The target is Gin, an inhibitor of the sporulation factor sigma-G in Bacillales. Its site combines acidic, cysteine-containing loops with a hydrophobic patch at a helix, and the binder is a nanobody.

Target sequence: MVFCPFCEQGVVCKAKVKRLNKVIFICDECDTVWRTPEINDKVDCEPFDIYMEKYGIRGLWSELEDINRNW

Starting nanobody: QVQLVESGGGLVQAGGSLRLSCAVSGRTEDVRVNGWFRQAPGKEREFVAGINTISGRTYVADSAKGRFTISRDNAKNSVYLQMDSLKPEDTALYYCAARLQGRFEGYYDPGEYNYWGQGTQVTVSS

Structure prediction before any mutation:
């Protein structure tokens, strides 16, 4: 398990955005998204809704598949 | 497009227990947080308890900690608030609420919730 360095409460999940076929890493508590497996609070992270808005998609967890907490 | 219906309120003596239920329907797969709030006459609506539908983590206000327990039945799309050791100051209208999405902060804040039930009255007599 990888604990979220931002909120210190959630678990960072590996998941795929269905409509984009893109893999992301996302905290199950605060919705912070990393685009790579290097999880820290300084590199390539942003809120899920901001990430998804770039593609015209709402930041809803129902848009994700293959959610895995043990990656 | 989420609907919430509370039930289980009533009159109870101090030290007693009640279990509130909230039936959640509609686009339930989009609900991120279910919360319970309460409002006594002349006071602002305040957070009581919440549950993250993805992680299952629960949050309970300090005033209710150790006395109230929130839970969720995913198969039934129902949210529960078990209230034990009730006090007269717990008297309030209790609301079930649903938040579709959001960043970490704000689960305590009624303004961050998208959908609300009509409320169920809890009255605790001394």
């Amino acid at each position: 398990m990888v604990f979220c360095p931002f909120c210190e409460q959630g678990v960072v999940c590996k998941a795929k955005v269905k409509r984009l076929n893109k893999v992301i890493f996302i905290c199950d508590e605060c919705d912070t998204v990393w685009r790579t497996p290097e999880i820290n609070d300084k590199v390539d992270c942003e809120p899920f809704d901001i990430y998804m808005e770039k593609y015209g998609i709402r930041g809803l967890w129902s848009e994700l598949e293959d959610i895995n907490r043990n990656w | 497009q989420v609907q919430l219906v509370e039930s289980g309120g009533g009159l109870v003596q101090a030290g007693g227990s009640l279990r509130l239920s909230c039936a959640v329907s509609g686009r339930t797969e989009d609900v991120r947080v279910n919360g319970w709030f309460r409002q006594a006459p002349g006071k602002e609506r305040e957070f009581v308890a919440g549950i993250n539908t993805i992680s299952g983590r629960t949050y309970v206000a300090d005033s209710a900690k150790g006395r109230f327990t929130i839970s969720r039945d995913n198969a039934k799309n129902s949210v529960y608030l078990q209230m034990d050791s009730l006090k007269p100051e717990d008297t309030a209208l209790y609301y079930c609420a649903a938040r579709l999405q959001g960043r970490f902060e704000g689960y305590y804040d009624p303004g961050e919730y998208n959908y609300w039930g009509q409320g169920t009255q809890v009255t605790v007599s001394s």

Numbering is sequential along each chain, not by an antibody scheme. All structures and binding changes here are computed, not measured.

At the start, binder Arg32 in CDR1 forms a salt bridge with target Asp31, while CDR2 residues Asn52, Arg57 and Tyr59 converge on target Glu29. Binder Asp30 and Ile54 rest against target Leu60 and Trp61, respectively. Each design mutates the parent, meaning the best nanobody so far.

## Design 1

Problem: Do Phe104→Arg and Glu105→Gly weaken the predicted interaction?

Solution: No, it is predicted to tighten, and this becomes the parent. In CDR3, Phe104 lies against target Gln9 and Cys30, whereas Arg104 meets target Phe6. Position 105 has no steady contact either way, and binder Asn52 loses its hydrogen bond to target Glu29. A more positive loop may suit this acidic site.

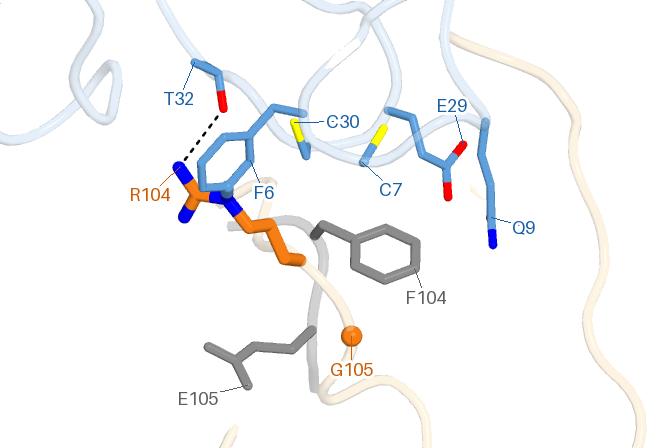
Phe104→Arg and Glu105→Gly near target Phe6, Gln9 and Cys30, with old side chains gray, new ones orange and target residues blue. In every panel, a dashed line is a polar contact in that particular model; the description keeps to bonds found in a majority of the models.

## Design 2

Problem: Would Arg32→Lys and Gln101→Leu disrupt modelled binding?

Solution: No, they greatly enhance predicted binding, and both carry forward. Lys32 keeps arginine's contacts with target Asp31, Trp61 and the Asp28 backbone, while Leu101, like glutamine, only grazes the target. Elsewhere, binder Asn52 gains hydrogen bonds to target Asp28 and Glu29, and binder Leu100 settles against target Leu60, though some CDR2 packing is lost. The gain may come from better seating of these neighbours.

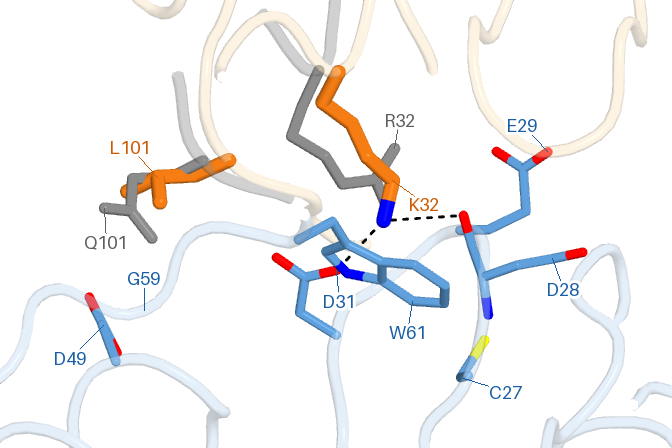
Arg32→Lys and Gln101→Leu near target Asp28, Asp31, Gly59 and Trp61.

## Design 3

Problem: Is a variant with Asn52→Lys, Arg103→Tyr and Arg104→Met expected to keep, gain or lose binding?

Solution: It is expected to lose heavily, so the parent stays. No reliable pose emerges. In the parent, Asn52 bonds to target Asp28 and Glu29, and Arg104 touches target Phe6 and Cys30 while bonding to target Thr32. Losing those hydrogen bonds may contribute.

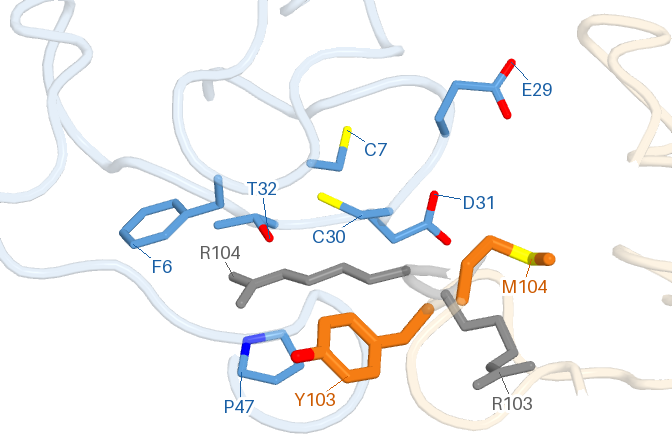
Arg104→Met and Arg103→Tyr near target Phe6, Cys30 and Thr32.

## Design 4

Problem: Would Tyr59→His and Arg103→Phe tighten or loosen the modelled grip?

Solution: They are predicted to loosen it and are dropped. His59 keeps tyrosine's hydrogen bond to target Glu29 and adds one to target Gln9, while position 103 stays peripheral. However, binder Lys32 and Leu100 lose their packing against target Trp61 and Leu60, which may outweigh the extra bond.

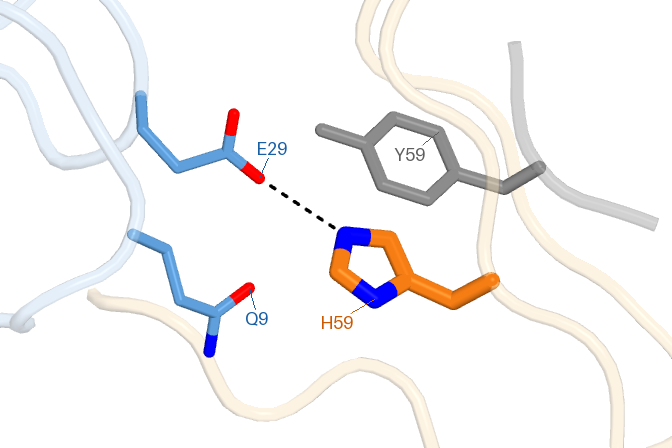
Tyr59→His beside target Gln9 and Glu29.

## Design 5

Problem: How do Asn52→Arg, Tyr59→Glu and Leu100→Thr change predicted affinity?

Solution: Computed affinity falls sharply, and the parent stands. The complex cannot be modelled with confidence. Plausibly, target Glu29 repels the glutamate replacing its partner Tyr59, and threonine covers target Leu60 less well than leucine.

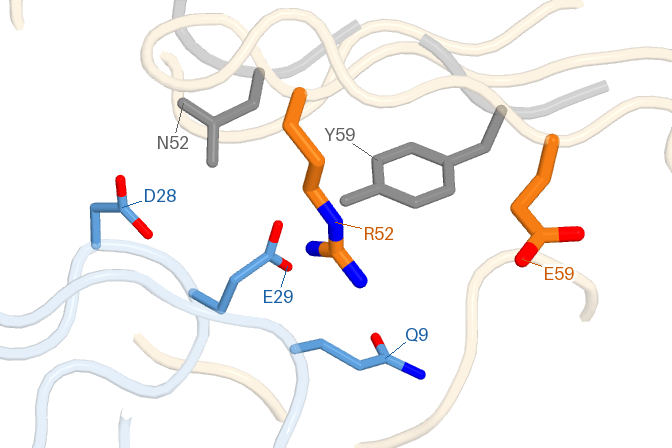
Asn52→Arg and Tyr59→Glu near target Gln9, Asp28 and Glu29.

## Design 6

Problem: What is the expected binding outcome of Ser55→Arg, Tyr59→Asn and Leu101→Phe?

Solution: Much diminished binding is expected, and none is kept. With no dependable pose, the cause is uncertain. Ser55 and Leu101 only brush the target in the parent, but bulkier replacements may not fit, and Asn59 may be too short to reach target Glu29.

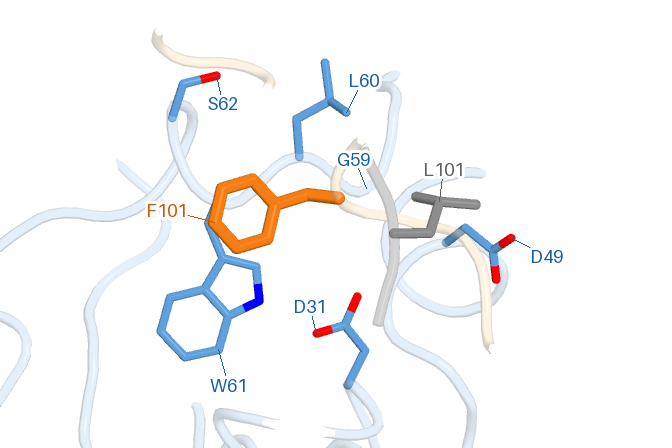
Leu101→Phe, laid onto the parent's pose, near target Asp31, Gly59 and Leu60.

## Design 7

Problem: Do Ile54→Ala and Arg103→Lys weaken the predicted interaction?

Solution: Yes, it is predicted to weaken greatly, so both are dropped. Ala54 still meets target Trp61 and gains a backbone bond to target Arg69, while Lys103 remains marginal. Alanine presumably buries less of the tryptophan, and binder Arg104 also loses target Cys30 and Thr32.

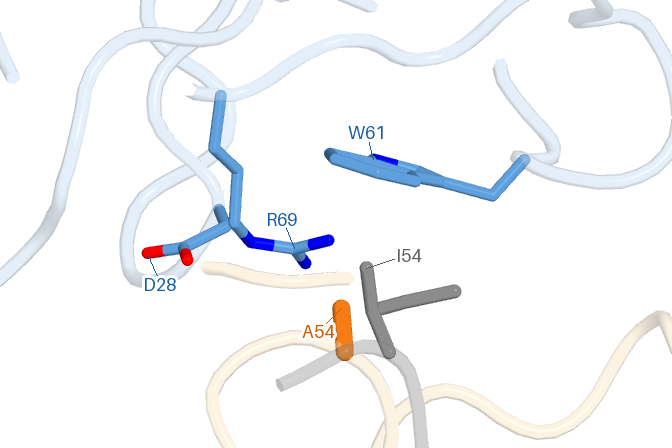
Ile54→Ala near target Asp28, Trp61 and Arg69.

## Design 8

Problem: Would Lys32→Arg, Asn52→Arg and Tyr107→Phe disrupt modelled binding?

Solution: Yes, predicted binding is badly disrupted, and the parent remains. Position 32 keeps its contacts. Arg52 gains a salt bridge to target Glu29 but gives up the target Asp28 backbone. Phe107, lacking tyrosine's hydroxyl, loses both bonding and packing with target Glu29. The new charge pair apparently cannot compensate.

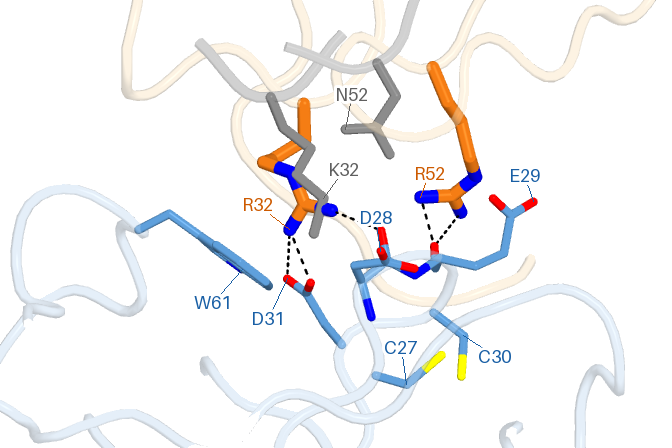
Lys32→Arg and Asn52→Arg near target Asp28, Glu29 and Asp31.

## Design 9

Problem: With Ile54→Tyr, Arg104→Phe and Tyr107→Met, is the nanobody expected to keep, gain or lose binding?

Solution: A large loss is expected, so the parent stays. Tyr54 still rests on target Trp61. Phe104 lies against target Phe6 and Cys7 without arginine's bond to target Thr32, and Met107 scarcely reaches target Glu29. Those lost polar contacts may matter.

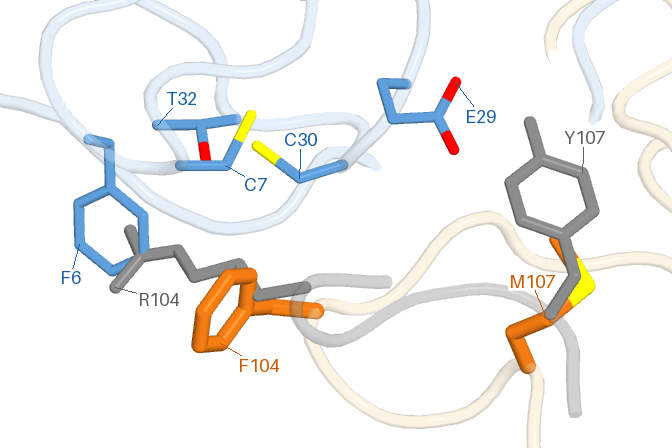
Arg104→Phe and Tyr107→Met near target Phe6, Cys7, Glu29 and Thr32.

## Design 10

Problem: Would Ser55→Asn and Tyr107→Trp tighten or loosen the modelled grip?

Solution: They are predicted to loosen it greatly, and neither is kept. No trustworthy pose results. Both parent residues sit by target Glu29, and the larger tryptophan may be unable to reproduce Tyr107's hydrogen bond there.

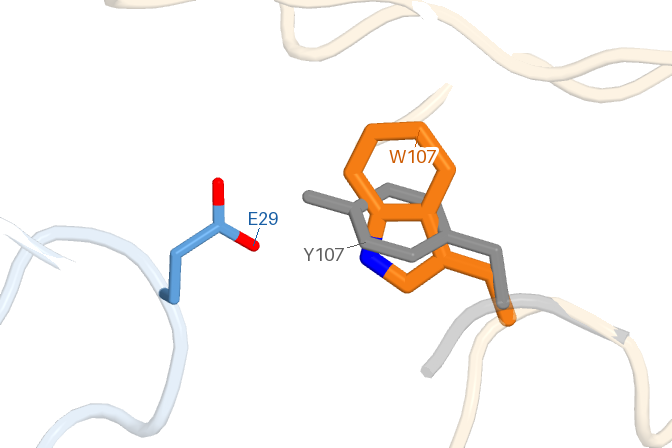
Tyr107→Trp, laid onto the parent's pose, beside target Glu29.

## Design 11

Problem: How do Ser55→Asp and Gly102→Arg change predicted affinity?

Solution: Predicted affinity drops steeply, leaving the parent in place. The pose is unresolved. Asp55 would put negative charge near target Asp28 and Glu29, and arginine may crowd the spot where Gly102's backbone bonds to target Asp31.

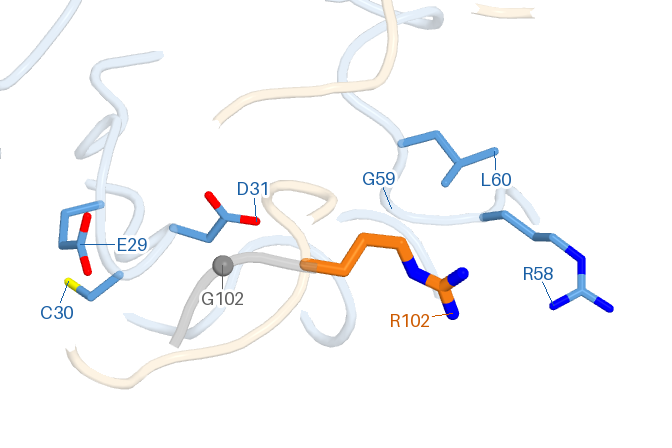
Gly102→Arg near target Glu29, Cys30 and Asp31.

## Design 12

Problem: What is the expected binding outcome of Asn52→Arg and Arg104→Tyr?

Solution: Binding is expected to be far weaker, and both are discarded. The new side chains both engage target Glu29, abandoning bonds to target Asp28 and Thr32. The nanobody shifts: its Asp30 leaves target Leu60 and Ser62, and its Ile54 leaves target Trp61. Extra contacts on one loop seem to cost the hydrophobic patch.

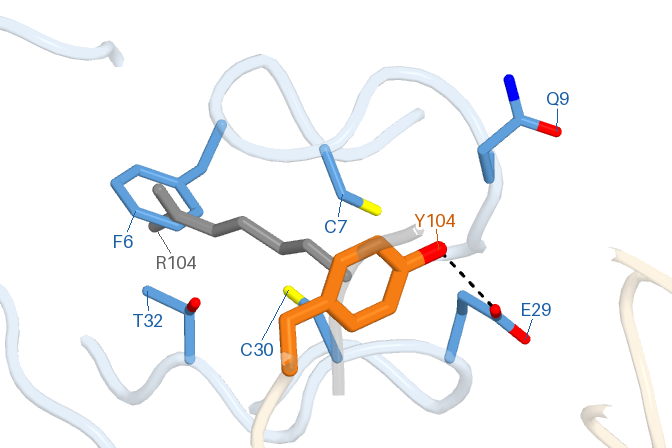
Arg104→Tyr near target Cys7, Glu29 and Cys30.

## Design 13

Problem: Do binder mutations Glu29→Tyr, Asp30→Asn and Arg57→Asn weaken the predicted interaction?

Solution: Yes, severe weakening is predicted, and the parent stands. No convincing pose forms. In the parent, the two CDR1 residues contact target Ser62, and Arg57 pairs with target Glu29. Neutral asparagine cannot make that salt bridge, which may be part of the cost.

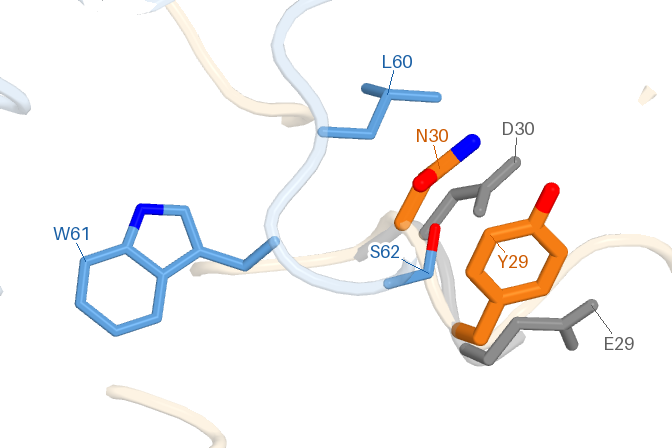
Binder Asp30→Asn and Glu29→Tyr, laid onto the parent's pose, near target Leu60, Trp61 and Ser62.

## Design 14

Problem: Would Ser55→Gly and Gly102→Arg disrupt modelled binding?

Solution: Yes, predicted binding suffers greatly, so neither stays. Gly55 gains a backbone bond to target Asp28, and Arg102 a salt bridge to target Asp31. Yet binder Lys32, Leu100 and Arg104 lose contacts with target Asp28, Leu60 and Phe6, respectively, suggesting that bulk at 102 displaces its neighbours.

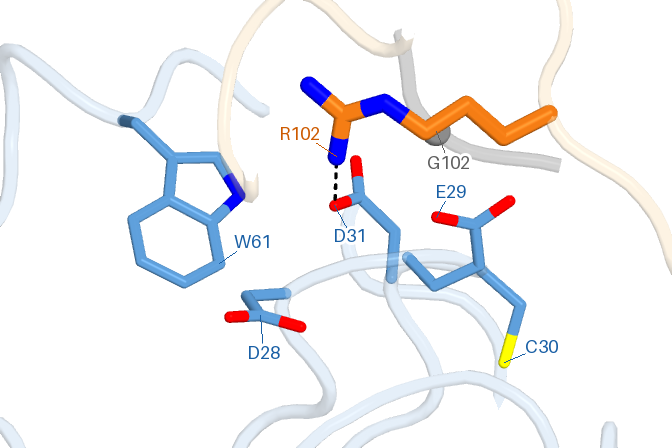
Gly102→Arg among target Asp28, Glu29, Cys30 and Asp31.

## Design 15

Problem: Is a variant with Arg57→Ser and Leu100→Ala expected to keep, gain or lose binding?

Solution: It is expected to lose a great deal and is set aside. Ser57 gives up the salt bridge to target Glu29, and Ala100 hardly reaches target Leu60. Shortening both side chains appears to remove a charged anchor and a hydrophobic one.

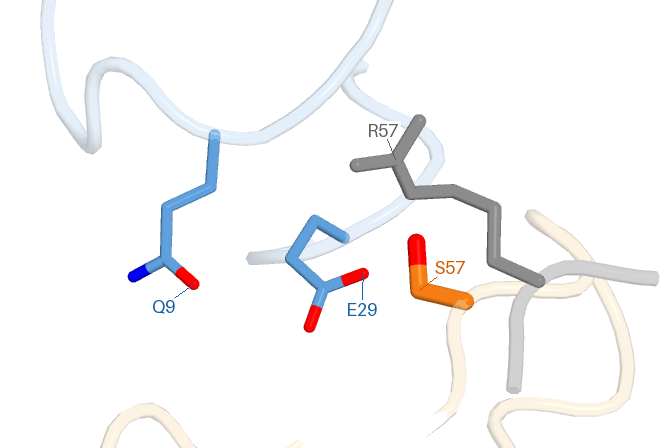
Arg57→Ser beside target Gln9 and Glu29.

## Design 16

Problem: Would Leu100→Pro and Arg104→Phe tighten or loosen the modelled grip?

Solution: A much looser grip is predicted, so the parent remains. Pro100 only skims target Leu60 and may constrain CDR3. Phe104 meets target Cys7 alone, in place of target Phe6, Cys30 and Thr32.

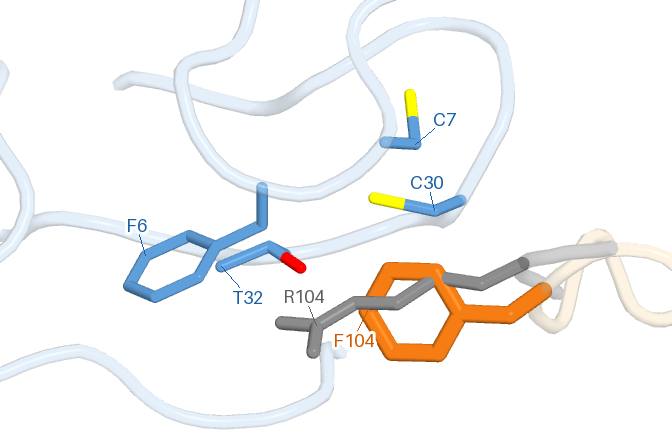
Arg104→Phe near target Phe6, Cys7, Cys30 and Thr32.

## Design 17

Problem: How do Val33→Ile, Leu101→Gln and Arg104→Trp change predicted affinity?

Solution: Computed affinity rises, and this becomes the parent. Gln101 replaces leucine's glancing contacts with a hydrogen bond to the target Gly59 backbone. Trp104 trades arginine's contacts for packing against target Cys7 and Gln9, while position 33 still makes no steady contact. The amide and broad ring may outweigh binder Tyr107's lost bond to target Glu29, but no single mutation can be credited.

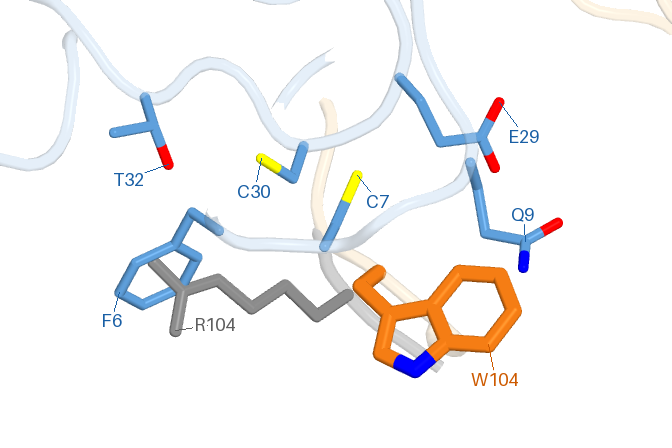
Arg104→Trp near target Phe6, Cys7 and Gln9.

## Design 18

Problem: What is the expected binding outcome of Ile54→Trp, Arg57→His and Gln101→His?

Solution: Greatly diminished binding is expected, and the parent is retained. Trp54 keeps target Trp61 and adds target Ile67, but loses the backbone bond to target Arg69. His57 bonds to target Glu29 instead of holding target Gln9, and His101 loses target Gly59. Added packing apparently cannot replace these hydrogen bonds.

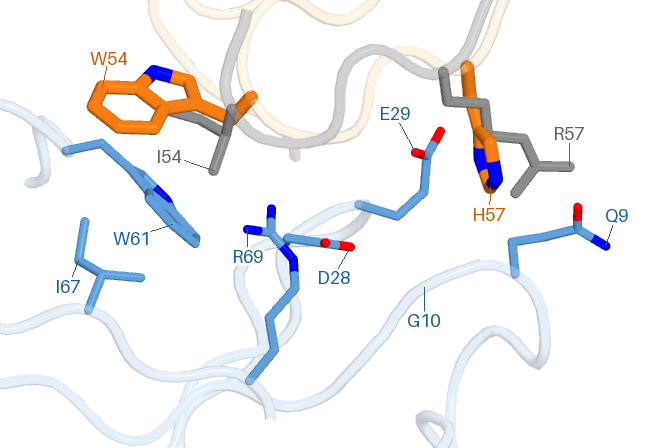
Ile54→Trp and Arg57→His near target Gln9, Glu29, Trp61 and Ile67.

## Overall result

Design 17 is the best, with far better predicted binding than the start and a confidently modelled interface. It carries Arg32→Lys, Val33→Ile, Phe104→Trp and Glu105→Gly.

Final nanobody: QVQLVESGGGLVQAGGSLRLSCAVSGRTEDVKINGWFRQAPGKEREFVAGINTISGRTYVADSAKGRFTISRDNAKNSVYLQMDSLKPEDTALYYCAARLQGRWGGYYDPGEYNYWGQGTQVTVSS

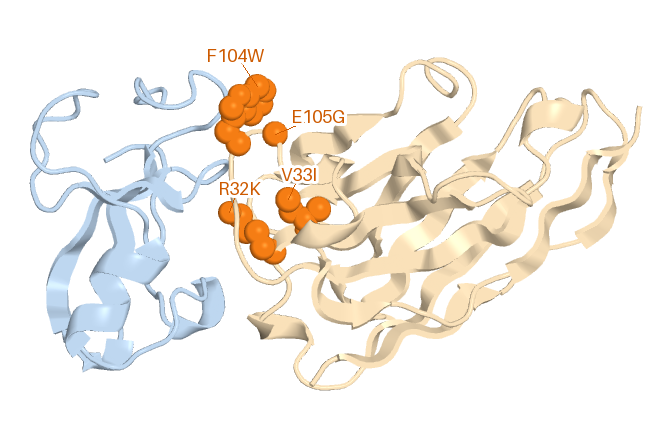
The final complex, with the target pale blue, the binder pale orange and side chains differing from the start as orange spheres.

## What the target wants

At the acidic loop, the predictions favor binder Lys32 pairing with target Asp31, a compact Asn52 bonding to the target Asp28 backbone, and Tyr59 reaching target Glu29. At the hydrophobic patch, they favor aliphatic Ile54 and Leu100 against target Trp61 and Leu60, flanked by hydrogen bonds from binder Asp30 and Gln101 to target Ser62 and Gly59. Binder Arg57 and Trp104 cover the loop around target Gln9, while Gly102 bonds through its backbone to target Asp31.

The predictions disfavor designs with long cations at binder positions 52 or 102, shortened side chains at 57, 59 or 100, much smaller or larger ones at 54, or replacements for Ser55 or Tyr107. An aromatic ring at 104 does not by itself ensure a predicted gain. Because every design combines mutations, these preferences remain inferences, but new salt bridges repeatedly fail to pay when established contacts are lost.